# Substitutions in a minibinder against a TonB C-terminal domain protein

The target was a TonB C-terminal domain-containing protein from Gilvibacter.

Target sequence: MNRLFIVFLLACCSYITAQETTAVPFAILEQVPVYPGCKGDNLQLKACMSKSIQRFVNENFDLELVQNLGLPEGRHRLAAQFQISATGTIENVMIRGDYLQVNQELERVIKLIPNMQPGYQDGEAVAVNYSLPVLFAIAPDPDKKKKKRKKKNS

Starting binder sequence: MSILDRIREKAEKLSEEEVLELADEAIDYALEKGEWDAILVVMLGEEPPAELFVFALEENGFSEEALEFTERKAEEM

Predicted starting complex, target first:
Amino acid sequence: MNRLFIVFLLACCSYITAQETTAVPFAILEQVPVYPGCKGDNLQLKACMSKSIQRFVNENFDLELVQNLGLPEGRHRLAAQFQISATGTIENVMIRGDYLQVNQELERVIKLIPNMQPGYQDGEAVAVNYSLPVLFAIAPDPDKKKKKRKKKNS
Amino acid sequence: MSILDRIREKAEKLSEEEVLELADEAIDYALEKGEWDAILVVMLGEEPPAELFVFALEENGFSEEALEFTERKAEEM
């Protein structure tokens, strides 16, 4: 029993007025989507979401497949843009990158991100756009030498 | 203070473009040492770029040597 919302009882109190935030911060931070397992105030939820998405991508991106595509060695960049819909689902995934197979793999992973609680604006659930830049690298062959053409070696 | 915290403090002074350059340098070092062939995710969301960069370093398991290099590089920038 003990269920604290029995406390529901309206009643009681102040904890019920947790939404007495000032009007301004409310507009920016109140209503980020909530990634499963994230807790805390709006700033904590935003940081947790970003870090959870980074971790999810790191854990699910098939590096072995990407490394075996025959891409040039060295660094590569791409970006995902997607929406977290008003129902908390991932939608409208778009990947910008130089290699179709890498783009397809990132898209696959982004679409696997678990559903979230949706973001809210002015009390209504809204779609939220999210951008995720990704850097990856293909290891040099055993020659191991100059990937670094940056030489500011001086 | 942890090495990740020191990297974060130094990277907080950098622009978004400089953080991406720092990420490039960290990746190059790890690859040259043969310690890493992984993906590093850098997110440019509402968080400062430095916070997301340090989290990516941690999640990808950069070696202590690569982190030390990254700190020195961040200090030079």
């Amino acid at each position: 029993m003990n269920r604290l919302f029995i406390v529901f009882l309206l009643a009681c109190c102040s904890y019920i007025t947790a939404q007495e935030t000032t009007a301004v911060p409310f507009a920016i931070l109140e209503q980020v989507p909530v990634y499963p397992g994230c807790k805390g105030d709006n700033l904590q939820l935003k940081a947790c979401m970003s870090k959870s998405i980074q971790r999810f991508v790191n854990e699910n991106f098939d590096l072995e497949l990407v490394q075996n595509l025959g891409l040039p060695e060295g660094r590569h960049r791409l970006a995902a843009q997607f929406q977290i819909s008003a129902t908390g689902t991932i939608e409208n995934v778009m990947i910008r990158g130089d290699y179709l197979q890498v783009n397809q793999e990132l898209e696959r992973v982004i679409k696997l991100i678990p559903n979230m609680q949706p973001g809210y604006q002015d009390g209504e659930a809204v779609a939220v756009n999210y951008s995720l830049p990704v850097l990856f690298a293909i290891a040099p062959d055993p020659d191991k030498k100059k990937k670094k053409r940056k030489k500011k070696n001086s | 203070m942890s090495i990740l915290d020191r990297i974060r403090e130094k990277a907080e002074k950098l622009s978004e473009e400089e953080v991406l350059e720092l990420a490039d340098e960290a990746i190059d070092y790890a690859l040259e040492k043969g310690e890493w062939d992984a993906i590093l995710v850098v997110m440019l969301g509402e968080e400062p770029p430095a916070e997301l960069f340090v989290f990516a370093l941690e999640e990808n398991g950069f070696s202590e040597e690569a982190l030390e290099f990254t700190e020195r590089k961040a200090e030079e920038m």

The structures and binding effects described here, however plausible, were computed rather than measured.

## 1. E to R at position 59

The mutant with E to R at position 59 made a weaker predicted interaction than the starting sequence. E59, in the binder's third helix, had formed a salt bridge with target R55. Arginine probably replaced that attraction with repulsion, although the mutant could not be placed reliably on the target.

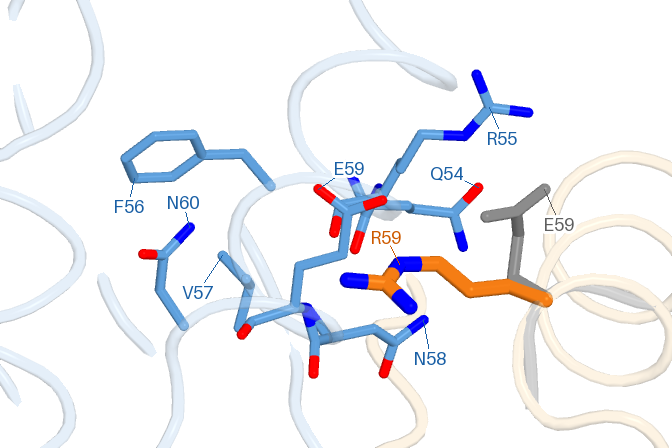
E to R at position 59, laid onto the parent's pose, with the old side chain gray, the new one orange and target residues Q54 to N60 blue. These views use one predicted model apiece and draw its polar contacts as dashes; some don't hold up in repeat predictions, and the text doesn't count them.

## 2. E to D at position 59

With E to D at position 59, the binder's modelled hold was weaker. No dependable bound structure emerged. Aspartate kept the negative charge but was one methylene shorter, suggesting that the bridge to target R55 required reach as well as charge.

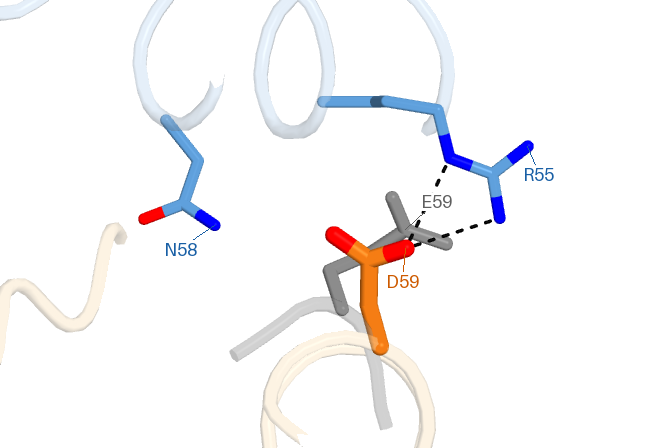
E to D at position 59, with target R55 and N58.

## 3. E to K at position 46

After E to K at position 46, the predicted association deteriorated sharply. This binder loop residue had made no consistent target contact, and the mutant's placement was uncertain, so contacts did not explain the loss. Repulsion from nearby target K46 was one possibility.

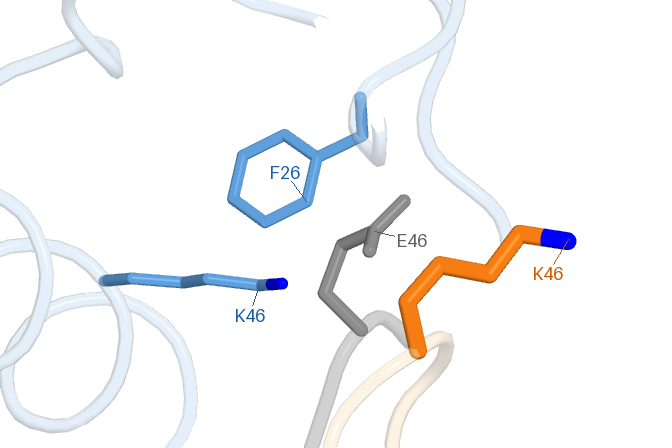
E to K at position 46, with target F26 and K46.

## 4. W to F at position 36

Once W to F at position 36 was made, the binder was expected to grip more tightly. The loop tryptophan had lacked a stable target contact, and phenylalanine only grazed target A139. Elsewhere, binder I27 gained packing against target R75 and binder L40 against target V57, while binder D28 and L31 lost packing against target R75 and A137, respectively. The smaller ring may have helped indirectly by letting its neighbors settle. This mutant became the parent sequence.

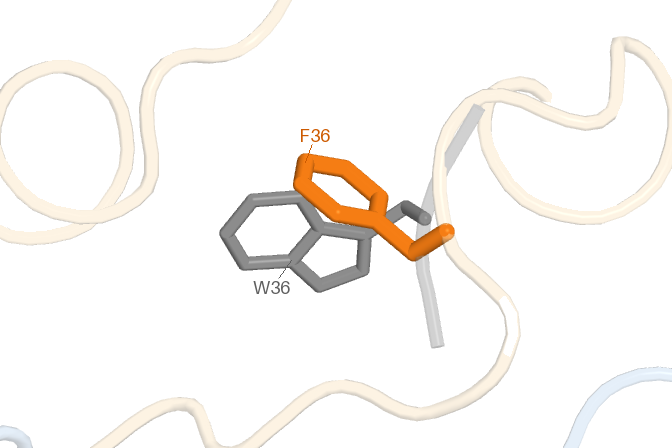
W to F at position 36, with no target residue near enough to draw.

## 5. E to M at position 47

The mutant with E to M at position 47 roughly kept the parent's predicted strength. Glutamate in this binder loop had rested against target K46, and methionine also reached target A47 and S50. The broader contact brought no evident benefit, and the substitution was not retained.

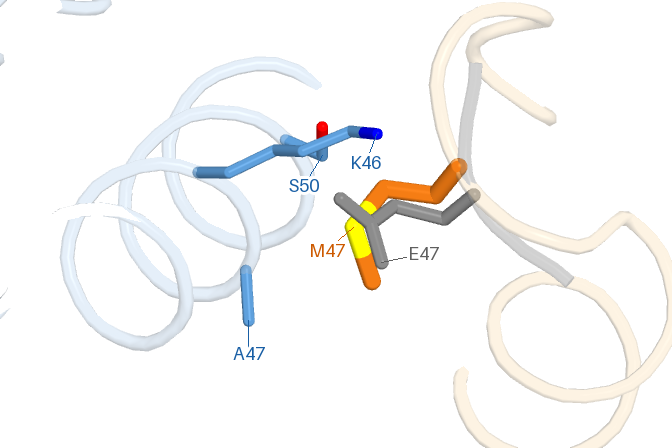
E to M at position 47, with target K46, A47 and S50.

## 6. F to I at position 55

With F to I at position 55, the computed hold was far weaker. F55, in the binder's third helix, had lain against target K51 and Q54, whereas the mutant had no trustworthy placement. Short, beta-branched isoleucine probably could not cover those long side chains and may have suited the helix less well.

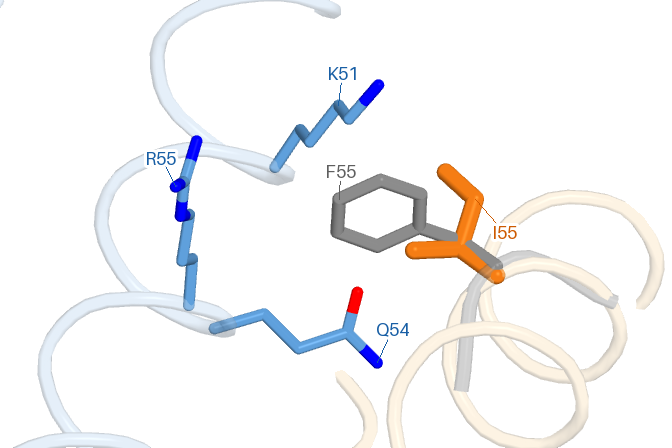
F to I at position 55, with target K51, Q54 and R55.

## 7. I to F at position 39

After I to F at position 39, the modelled association deteriorated greatly. I39, in the binder's strand, had shared a backbone hydrogen bond with target A137. A bulky, rigid ring may have obstructed this pairing, but the mutant complex was too uncertain to show it.

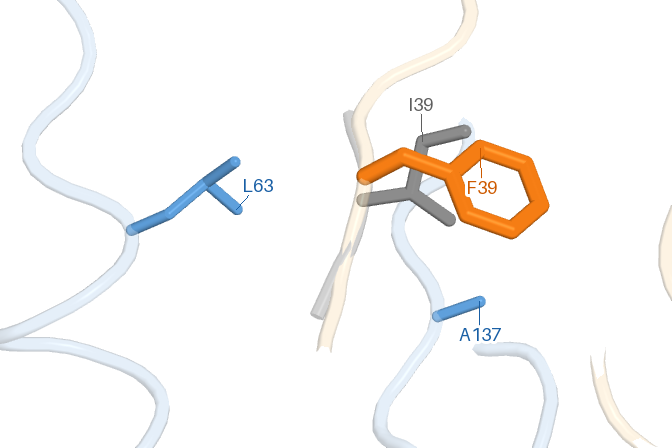
I to F at position 39, with target L63 and A137.

## 8. L to A at position 40

Once L to A at position 40 was made, the binder was predicted to grip more loosely. Leucine had projected from the strand into a hydrophobic patch of target V57, F61, L63, V134 and F136. Alanine reached only F61 and L63, probably leaving the patch underfilled. New packing between binder F55 and target R55 did not compensate.

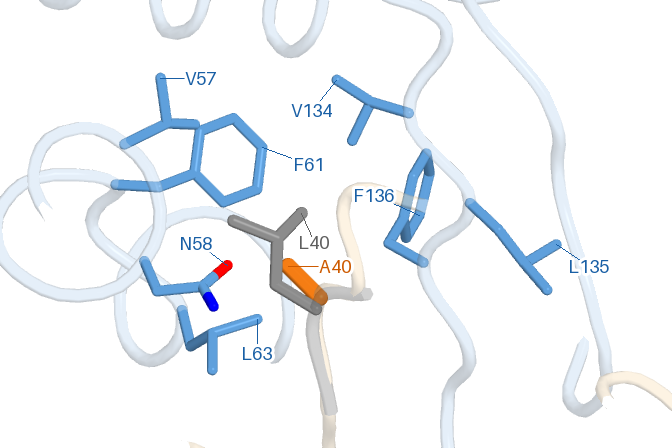
L to A at position 40, with target residues including V57, F61, L63, V134 and F136.

## 9. F to E at position 55

The mutant with F to E at position 55 lost predicted strength against the parent sequence. Glutamate kept the ring's contact with target K51 but not with Q54, and binder E59 lost its salt bridge to target R55. Even beside basic residues, a negative charge apparently could not replace a broad nonpolar surface.

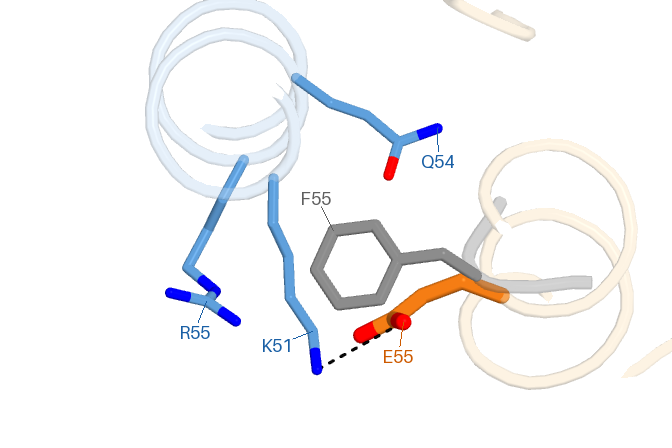
F to E at position 55, with target K51, Q54 and R55.

## 10. D to A at position 37

With D to A at position 37, the modelled hold was weaker. The loop's backbone hydrogen bond to target A139 survived, and binder L31 gained contact with target A137, so the contacts left the decline unexplained. Aspartate may have stabilized the loop or complemented the target's positive charge.

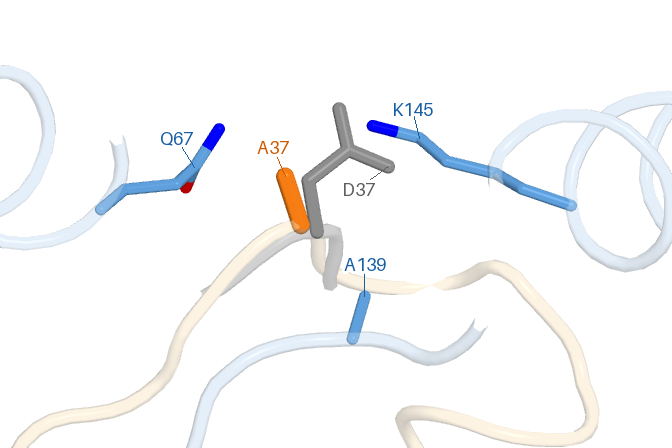
D to A at position 37, with target Q67, A139 and K145.

## 11. V to D at position 41

After V to D at position 41, the predicted association was much worse. Binder V41 had paired through its backbone with target L135, and the mutant gave no reliable complex. Valine favors strands, whereas aspartate suits them poorly and is costly to bury, so the pairing was probably disrupted.

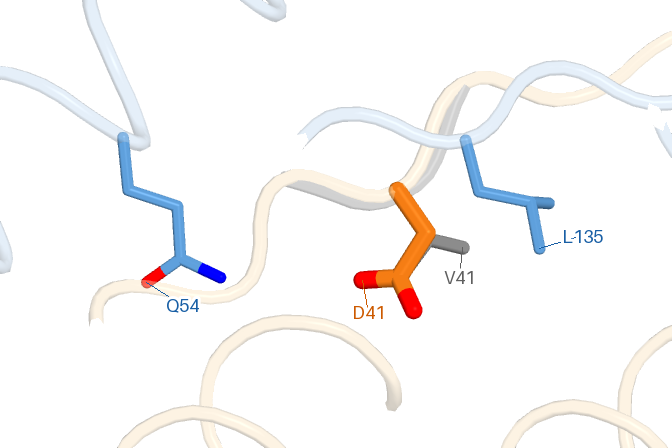
V to D at position 41, with target Q54 and L135.

## 12. F to M at position 55

Once F to M at position 55 was made, the expected grip was looser. Methionine preserved the contacts with target K51 and Q54. Binder D28 and L31 regained packing against target R75 and A137, but binder L40 lost target V57. Together, the substitutions at position 55 suggested that a flat ring fitted best, and that flexible chains were tolerated better than a beta-branched one.

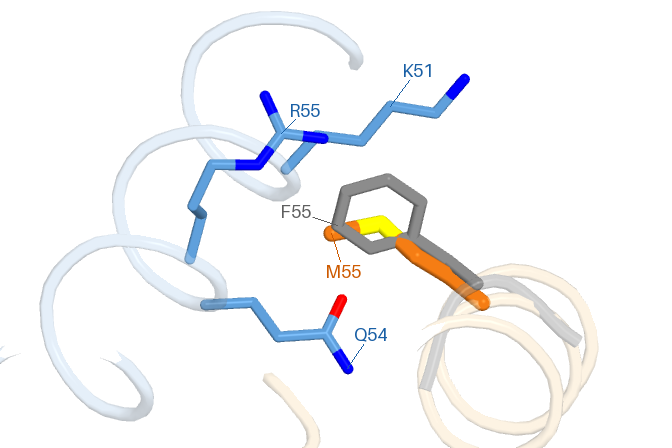
F to M at position 55, with target K51, Q54 and R55.

## 13. I to E at position 39

The mutant with I to E at position 39 had about the parent's predicted strength. Glutamate packed against and hydrogen-bonded to target Q67, in place of the backbone bond to target A137. Binder D28, L31 and E47 gained packing with target R75, A137 and A27, respectively, while binder L40, V42 and L44 lost it with target F136, V134 and L132. The flexible side chain seemed to fit where phenylalanine had not, with gains offsetting losses. The parent sequence was kept.

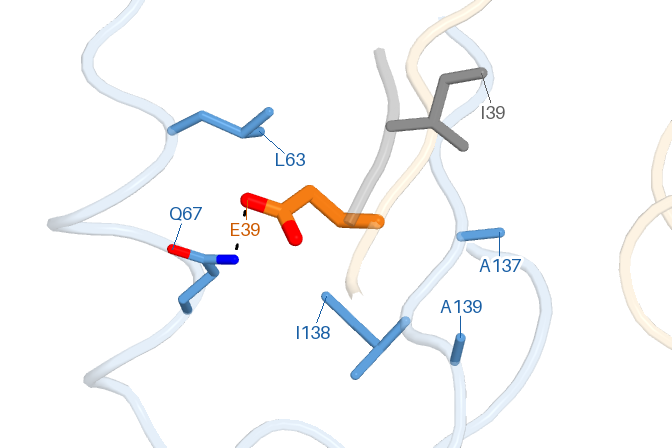
I to E at position 39, with target L63, Q67 and A137 to A139.

## 14. D to M at position 37

With D to M at position 37, the computed hold was weaker. The backbone bond to target A139 again persisted, and no contact change accounted for the result. Since small and large nonpolar replacements both fell short, aspartate's charge or its influence on loop shape probably mattered.

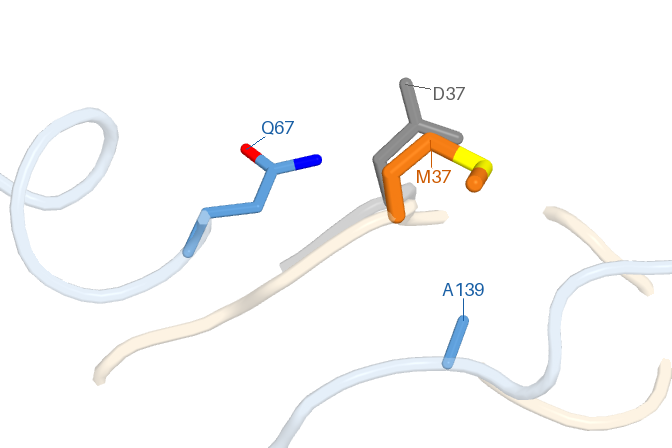
D to M at position 37, with target Q67 and A139.

## 15. L to S at position 44

After L to S at position 44, the predicted association improved greatly. Leucine in this loop had packed against target S50, Y130 and L132, whereas serine hydrogen-bonded to Y130. On either side, binder M43 gained packing against target P133, and binder G45 gained a backbone hydrogen bond with target S131. Binder D28 also regained packing against target R75, although binder V42 lost target V134.

The small polar residue probably let the loop lie closer to the target strand and extend the backbone pairing. This mutant, which also carried F36, became the parent sequence.

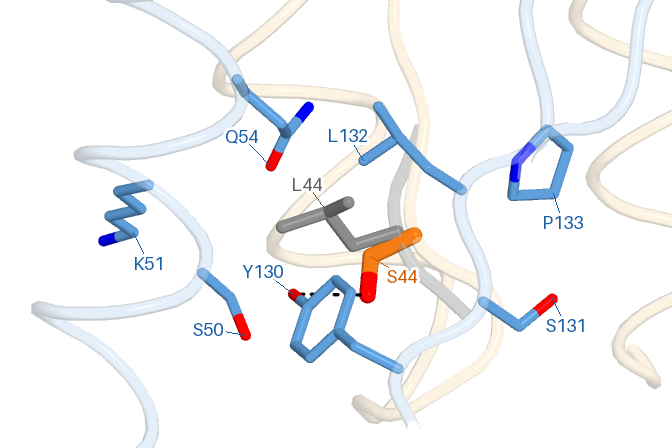
L to S at position 44, with target S50, K51, Q54 and Y130 to P133.

## 16. L to S at position 52

Once L to S at position 52 was made, the binder was predicted to grip more tightly than the new parent. Serine, in the third helix, gave up leucine's packing against target S50 and Q54 but kept the hydrogen bond from its backbone to Q54. Binder V41 and S44 gained packing against target L135 and Q54, respectively, and the backbone of binder E46 bonded to target K46. Binder E51 lost contact with target K51. Removing bulk may again have allowed neighboring segments to seat better, and the substitution was retained.

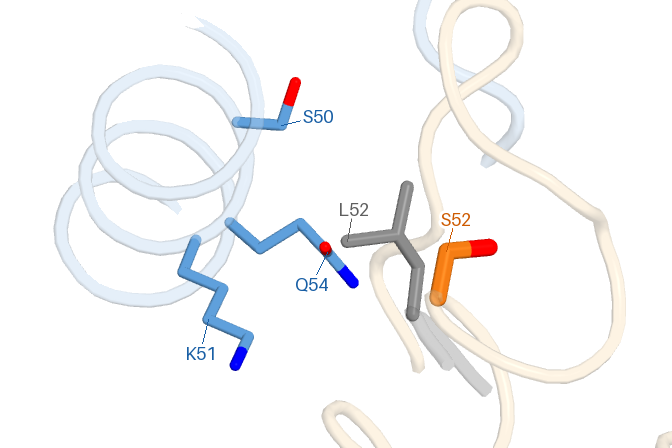
L to S at position 52, with target S50, K51 and Q54.

## The resulting design

The best design combined W to F at position 36, L to S at position 44 and L to S at position 52. Its predicted binding was far better than that of the starting sequence, and its interface was modelled with confidence.

Final binder sequence: MSILDRIREKAEKLSEEEVLELADEAIDYALEKGEFDAILVVMSGEEPPAESFVFALEENGFSEEALEFTERKAEEM

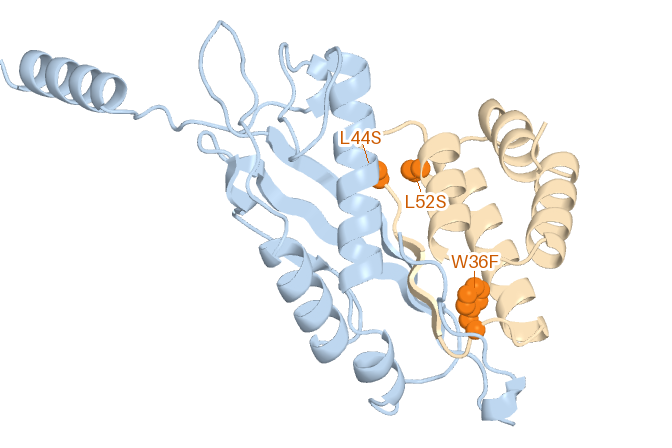
The whole final complex, with the target pale blue, the binder pale orange and the side chains that differ from the start as orange spheres.

## What the target wanted from a binder

The predictions favored a binder that paired its backbone with the target's. Binder D37, I39, V41, M43 and G45 bonded to target A139, A137, L135, P133 and S131, respectively. Along this segment, the preferred side chains were aspartate at 37, isoleucine or glutamate at 39, and strand-forming valine at 41. Position 40 called for a hydrophobic residue large enough to reach target F61, V134 and F136.

The flanking helices supplied charge and packing. Binder D24 formed salt bridges with target R75 and R77, and binder D28 with R75, while binder I27 and L31 covered target L135, A137 and A139, although none of these binder positions was varied. In the third helix, the models preferred an aromatic ring at 55, against target K51, Q54 and R55, and glutamate at 59 to reach R55. They also favored less bulk at certain binder sites, with serine over leucine at 44 and 52 and phenylalanine over tryptophan at 36.

The substitutions most clearly to avoid, judged by predicted binding, were phenylalanine at 39, aspartate at 41, lysine at 46 and isoleucine at 55. Smaller penalties came with nonpolar residues at 37, alanine at 40, glutamate or methionine at 55, and a shorter or positive side chain at 59.